Side-chain changes in a nanobody designed against zebrafish WDR83

The target is WD repeat domain-containing protein 83 (wdr83) from Danio rerio.

Target sequence: MAFPQPRPQAPQLPQHLWRTVDCQQGAVRAVRFNADGNYLLTCGSDKSLKLWSVSRGTLLKTYSGHGYEVLDADGSYDNSQLCSCSSDKTVILWDVASGQVTRKLRGHAGKVNCVQFNEEATVMLSGSIDGTVRCWDTRSRRMEPIQILDESQDGISSLKVSEHELLTGSVDGRVRRYDLRMGQLQVDYIGSPITCVCFSRDGQCTLSSSLDSTVRLLDKSTGEMLGEYSGHVNKGYKLDCCLTDKDTHVLSCSEDGHVYYWDLVEGSLTLKLPVGKAVVQSLSFHPTEPRLLTSMEGRVQVWGAEPEDAAENES

Starting nanobody (VHH), numbered sequentially rather than by an antibody scheme: QVQLVETGGGLVQPGGSLRLSCTASGFTFSTYWMNWVRQAPGKGLEWLSGISYSGGSTSYADSVKGRFTISRDNAKNTLYLQMNSLQPDDTAVYFCARSEIYGDSYLGYFDYWGQGTQVTVSS

All structures and outcomes here are computer predictions, and none has been confirmed by experiment.

1. Quick pass on S52N+Y53H: it seems to hurt predicted binding compared with the starting design. Both changes are in the binder's CDR2 loop, where S52 hydrogen bonds to target D154 and Y53 rests against target I129, D154 and V171. The variant cannot be placed reliably on the target, so there are no new contacts to inspect. Histidine's smaller, more polar ring may cover the two hydrophobic residues less well, and asparagine may not fit where serine does, but the effects cannot be separated. Neither change is kept.

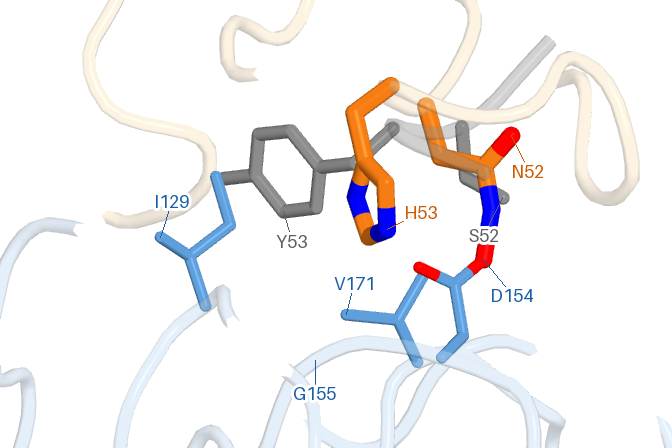
Binder changes S52N+Y53H, with old side chains in gray, new ones in orange, and target I129, D154, G155 and V171 in blue. The close-ups each come from a single predicted structure, whose polar contacts are dashed; a bond that most other predictions lack is treated as absent in the text.

2. The Y53T+Y106H variant probably binds worse than the starting design, going by the prediction. Binder Y106, in CDR3, has no consistent contact to lose, whereas Y53 lies on target I129, D154 and V171. No dependable arrangement emerges for the new complex. The likelier cause is that threonine is too short to replace the ring at 53, although the change at 106 could contribute. The starting design stays.

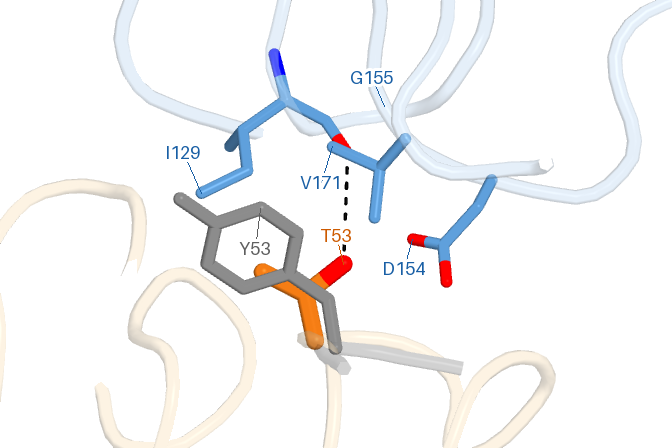
Binder change Y53T, shown with target I129, D154, G155 and V171.

3. In silico, the affinity of S57M+Y102L+D104Q declines relative to the starting design. Before the changes, binder S57 in CDR2 sits against target V171. In CDR3, binder Y102 meets target L211, and binder D104 only grazes target L211 and K235. The variant's placement is too uncertain to say what replaces these contacts. Methionine may crowd a spot suited to serine, leucine lacks tyrosine's broad face, and glutamine removes a negative charge near a lysine. Any of these could matter, and all three changes are dropped.

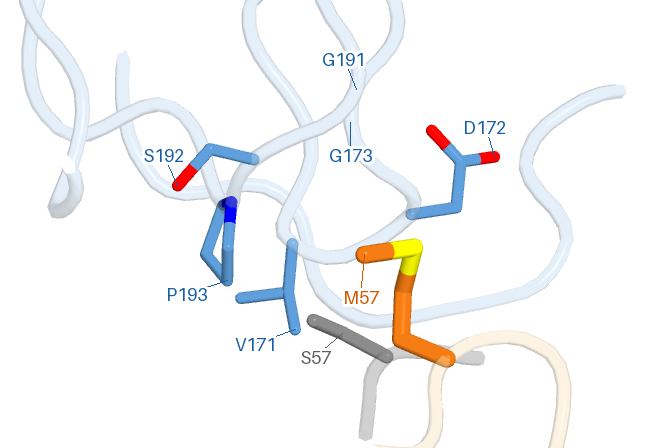
Binder change S57M, shown with target V171, D172, G173 and P193 among the surrounding residues.

4. Should the binder carry E100D+I101W+Y106H, its affinity is predicted to hold about steady against the starting design. All three changes are in CDR3. Binder E100 only brushes target K111, while D100 forms a salt bridge with it but also approaches the like charge of target E69. Binder I101 lies against target Y237, whereas W101 reaches target N113, I129, S157 and V171, hydrogen bonding to N113. Binder H106 gains packing and a hydrogen bond with target K235. Elsewhere, binder Y102 picks up target P193, I194 and T195, but binder W33, Y53 and S54 lose their contacts with target P193, D154 and Q153, respectively. The gains and losses plausibly cancel, and the starting design stays.

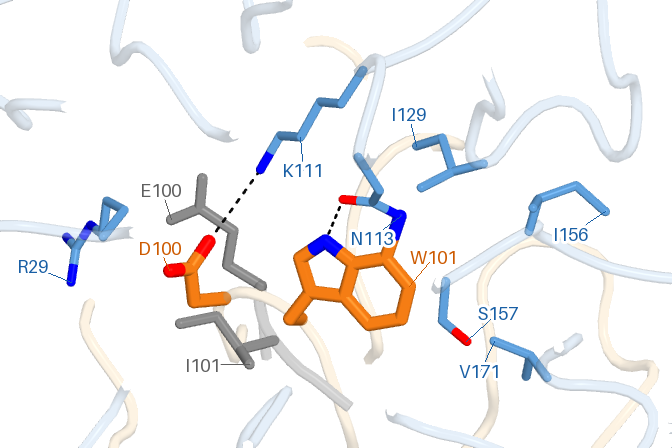
Binder changes E100D+I101W, with target residues including K111, N113, I129, S157 and V171.

5. So here's the deal with T31E+I101W+Y106H: it is predicted to bind better than the starting design. In CDR1, binder E31 keeps threonine's contact with target I129 and adds a salt bridge to target K89, which suits its longer, negatively charged side chain. At 101, tryptophan trades target Y237 for S157, V171, L211, G236 and K238. Binder H106 just skims target K235, and binder S57 gains a hydrogen bond to the backbone of target V171. Variant 4 shares two of these changes, which makes the K89 salt bridge an attractive explanation. However, the two variants also differ at 100 and place W101 differently, so T31E is not isolated. All three changes carry forward as the best design so far.

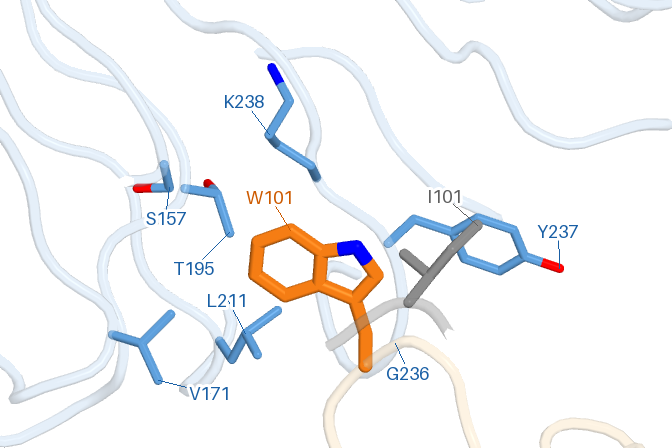
Binder change I101W, with target residues including S157, V171, L211, G236 and K238.

6. There is reason to expect that W101D makes binding neither stronger nor weaker than in variant 5. Tryptophan's broad contact gives way to an aspartate that touches and hydrogen bonds to target Y237. The neighboring binder Y102 now lies against target S157 and V171 and hydrogen bonds to S157. Meanwhile, binder Y53 loses contact with target D154, and binder E100 loses a salt bridge to target K111. One reading is that Y102 takes over some of the vacated surface, making a large ring at 101 dispensable. The change is not kept.

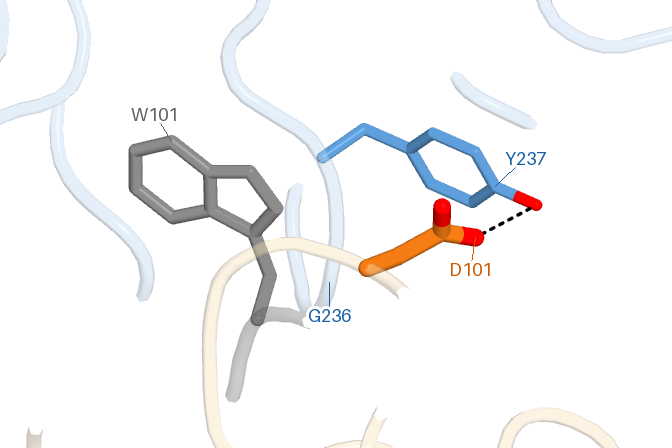
Binder change W101D beside target G236 and Y237, with the old binder laid onto the new pose.

7. A quick pass on W101Y suggests that it helps computed binding relative to variant 5. Where tryptophan touches target S157, V171, L211, G236 and K238, tyrosine keeps only K238. An aromatic ring can lie favorably along a lysine's hydrocarbon stem, but tryptophan offers that too, so the contacts do not explain the gain. Touching more of the target evidently need not mean a better prediction. Y101 joins E31 and H106 in the best design so far.

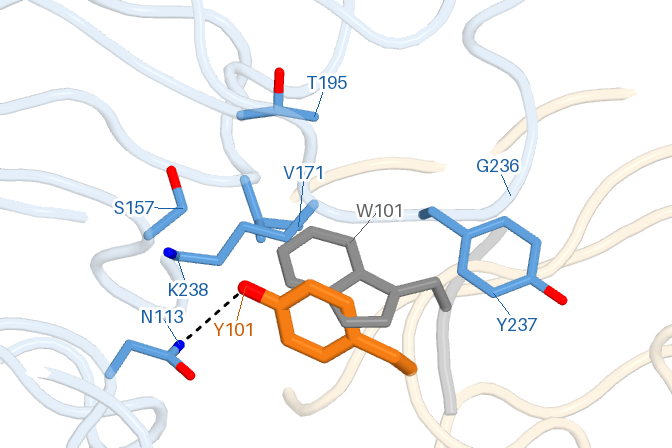
Binder change W101Y, with target residues including S157, V171, G236, Y237 and K238.

8. The E31T+Y101L+H106P variant probably binds far worse than variant 7, as modelled. It gives up the salt bridge from binder E31 to target K89 and the ring at 101 that lies on target K238. It also replaces H106, which only skims target K235, with a proline that restricts the backbone and could reshape CDR3. The prediction settles on no trustworthy complex. The result fits a useful role for E31, but either CDR3 change could also be responsible. None of the three is kept.

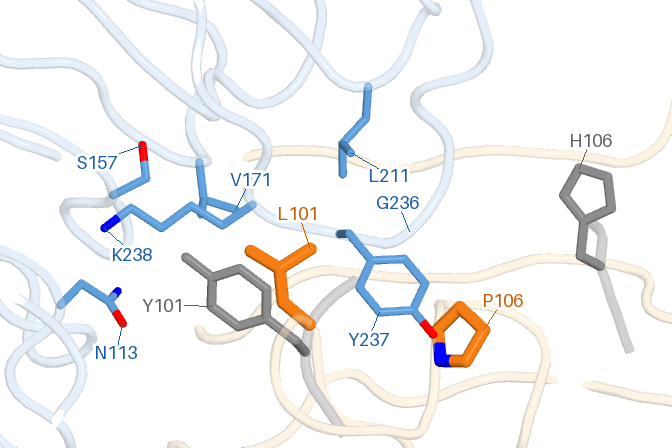
Binder changes Y101L+H106P, with target residues including L211, G236, Y237 and K238.

9. In silico, the affinity of S52R+Y53I falls sharply relative to variant 7. As in variant 1, the changes affect binder S52's hydrogen bond to target D154 and binder Y53's seat on target I129, D154 and V171, and the new geometry is unresolved. Arginine might look like a good partner for an aspartate, but it may be too bulky for a loop that approaches D154 so closely. Isoleucine is hydrophobic but lacks tyrosine's reach and flat face. Either could account for the drop, and variant 7 remains the best design so far.

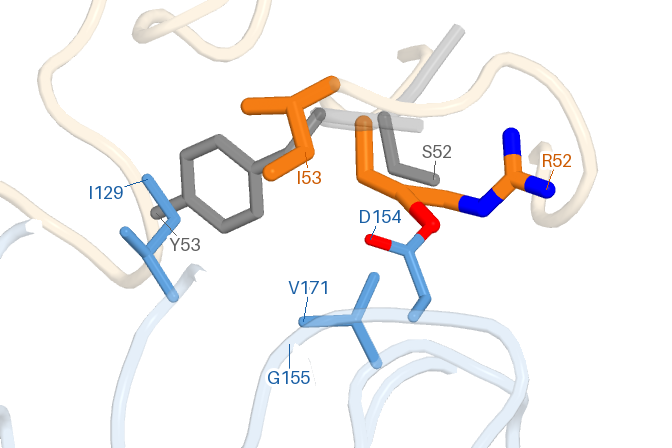
Binder changes S52R+Y53I, shown with target I129, D154, G155 and V171.

10. Should the binder carry Y101I+Y102W, its affinity is expected to rise slightly over variant 7. Position 101 returns to its original isoleucine, leaving target K238 for G236 and Y237. At 102, tyrosine touches target V171, P193, T195, Y237 and K238. Tryptophan keeps V171, T195 and K238, exchanges the others for S157, L211 and G236, and makes a backbone-to-backbone hydrogen bond with G236. The larger ring plausibly suits this partly hydrophobic surface, though the gain belongs to the pair of changes. Elsewhere, binder S57 gains contact with target P193 and binder Y109 loses target G236. Binder S54 now packs against target D154 but gives up side-chain hydrogen bonds to it and to the backbone of target Q153. These trades may explain why the gain is small. Both changes carry forward.

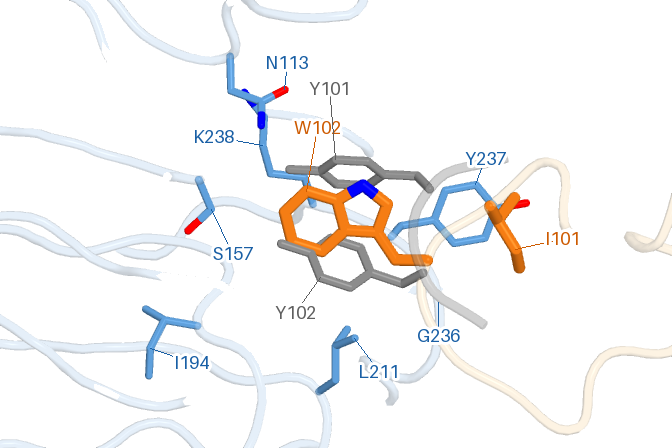
Binder changes Y101I+Y102W, with target residues including S157, L211, G236, Y237 and K238.

11. Here's the deal with W102E: predicted binding is far worse than for variant 10. Binder W102 spans target S157, V171, T195, L211, G236 and K238, and with glutamate there, no reliable bound structure emerges. This single change ties the loss to position 102. The likely reason is that a flexible, charged side chain cannot replace a broad ring against valine and leucine, even with a lysine nearby. W102 stays.

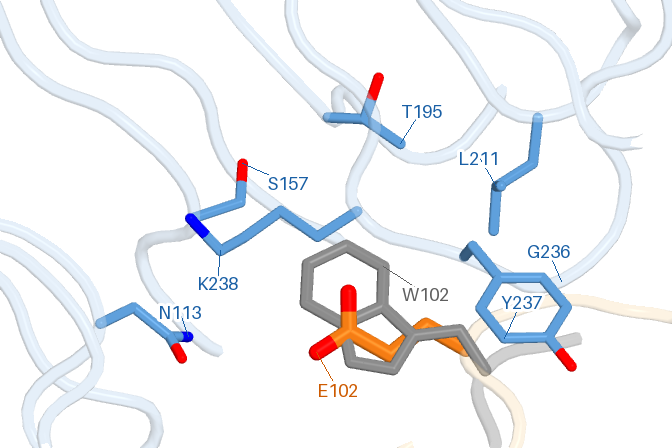
Binder change W102E, with target residues including S157, T195, L211, G236 and K238.

12. There is reason to expect that W33N+W102N makes binding much weaker than in variant 10. Binder W33, in CDR1, covers target V171, P193 and L211, and binder W102 shares V171 and L211 with it. Two small polar amides would probably leave this hydrophobic patch poorly covered, though the variant's position on the target is too uncertain to check. Since replacing W102 alone is already very costly in variant 11, this result does not show how much W33 contributes. Both tryptophans stay.

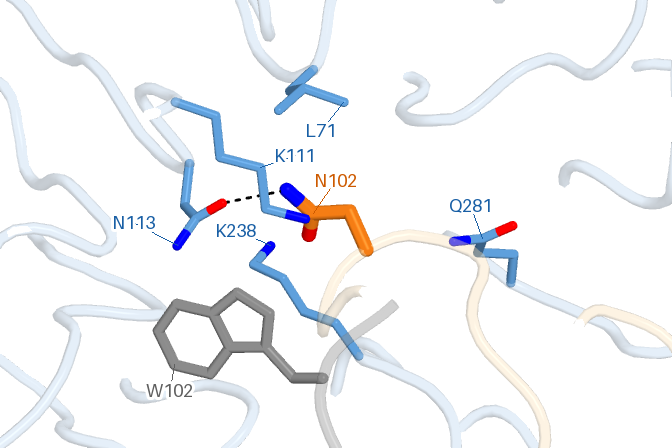
Binder change W102N with target L71, K111, N113, K238 and Q281, the old binder laid onto the new pose.

13. Quick pass on Y53S: it seems to hurt predicted binding badly compared with variant 10. Binder Y53 rests on target I129 and V171, while the serine variant yields no convincing placement. Serine is presumably too short and polar to bridge those hydrophobic side chains. Here position 53 changes alone, which supports the idea that losing the tyrosine also contributes in variants 1, 2 and 9. Y53 is retained.

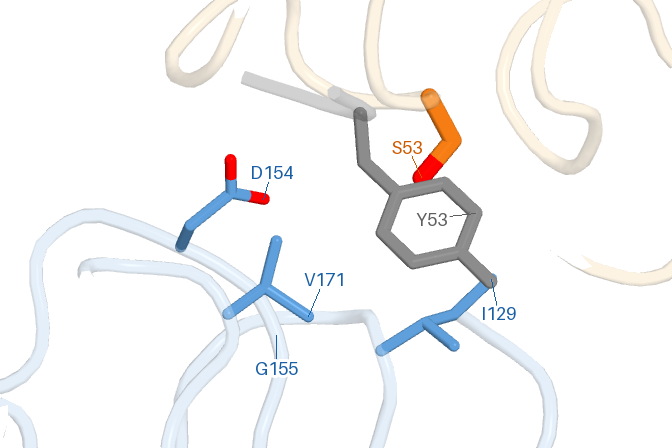
Binder change Y53S, shown with target I129, D154, G155 and V171.

14. The G56T+G103W+Y109T variant probably binds worse than variant 10, according to the prediction. In CDR2, binder G56 hydrogen bonds to target D154 through its backbone; T56 also hydrogen bonds to D154 and lies against target Q153, D154 and D172. In CDR3, binder G103 only brushes target L211 and K235, while W103 settles on K235. Binder T109 loses the faint contact that tyrosine has with target Y237. Elsewhere, binder S54 regains its bond to the target Q153 backbone, binder E100 pairs with target K111, and binder W102 reaches target P193. Against that, binder E31 leaves target I129, and binder W33 leaves target P193 and L211. The lost CDR1 packing may outweigh the additions, but no single change can be blamed. None is kept.

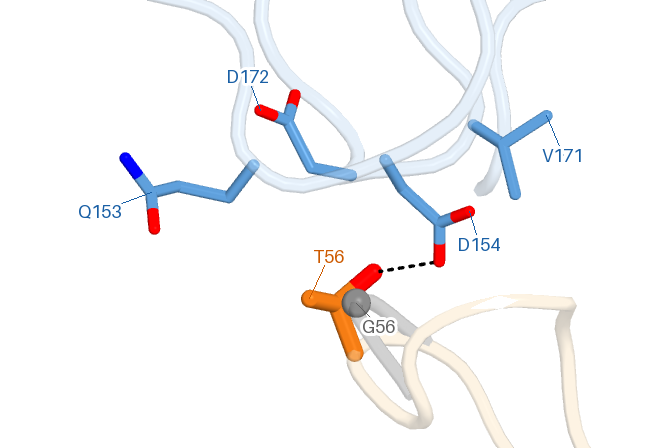
Binder change G56T, shown with target Q153, D154, V171 and D172.

The best design overall is variant 10, which differs from the start by T31E+Y102W+Y106H. It is predicted to bind far better than the starting nanobody, with moderate confidence in the modelled interface.

Final sequence: QVQLVETGGGLVQPGGSLRLSCTASGFTFSEYWMNWVRQAPGKGLEWLSGISYSGGSTSYADSVKGRFTISRDNAKNTLYLQMNSLQPDDTAVYFCARSEIWGDSHLGYFDYWGQGTQVTVSS

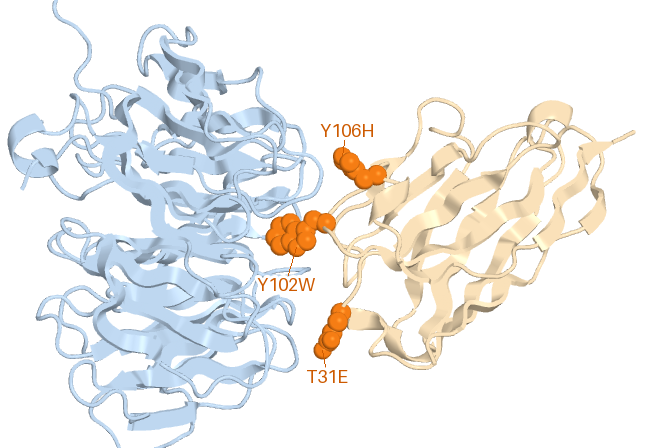
The whole final complex, with the target in pale blue, the binder in pale orange, and the side chains of T31E+Y102W+Y106H as orange spheres.

For this target, the predictions favor large aromatic side chains over the hydrophobic surface formed by target I129, V171, P193 and L211. Tyrosine at binder 53 and tryptophan at binder 102 have the clearest support, since a single polar replacement at either causes a large predicted loss. Binder W33 covers the same region, although it is never changed alone.

Around that core, they favor glutamate at binder 31, within reach of target K89, and small CDR2 residues. Binder S52, S54, G55 and G56 hold target D154 through side-chain or backbone hydrogen bonds, while binder S57 bonds to the backbone of target V171. Binder 101 is more tolerant: aspartate matches tryptophan, tyrosine improves on it, and isoleucine works alongside W102. Binder H106 lies against target K235, but its own contribution is unknown.

The predictions argue most strongly against small polar or acidic replacements for the rings at binder 53 and 102. More tentatively, since the evidence comes from combined changes, they disfavor extra bulk at binder 52, 56 and 57, proline at 106, and new peripheral contacts that come at the cost of CDR1 packing.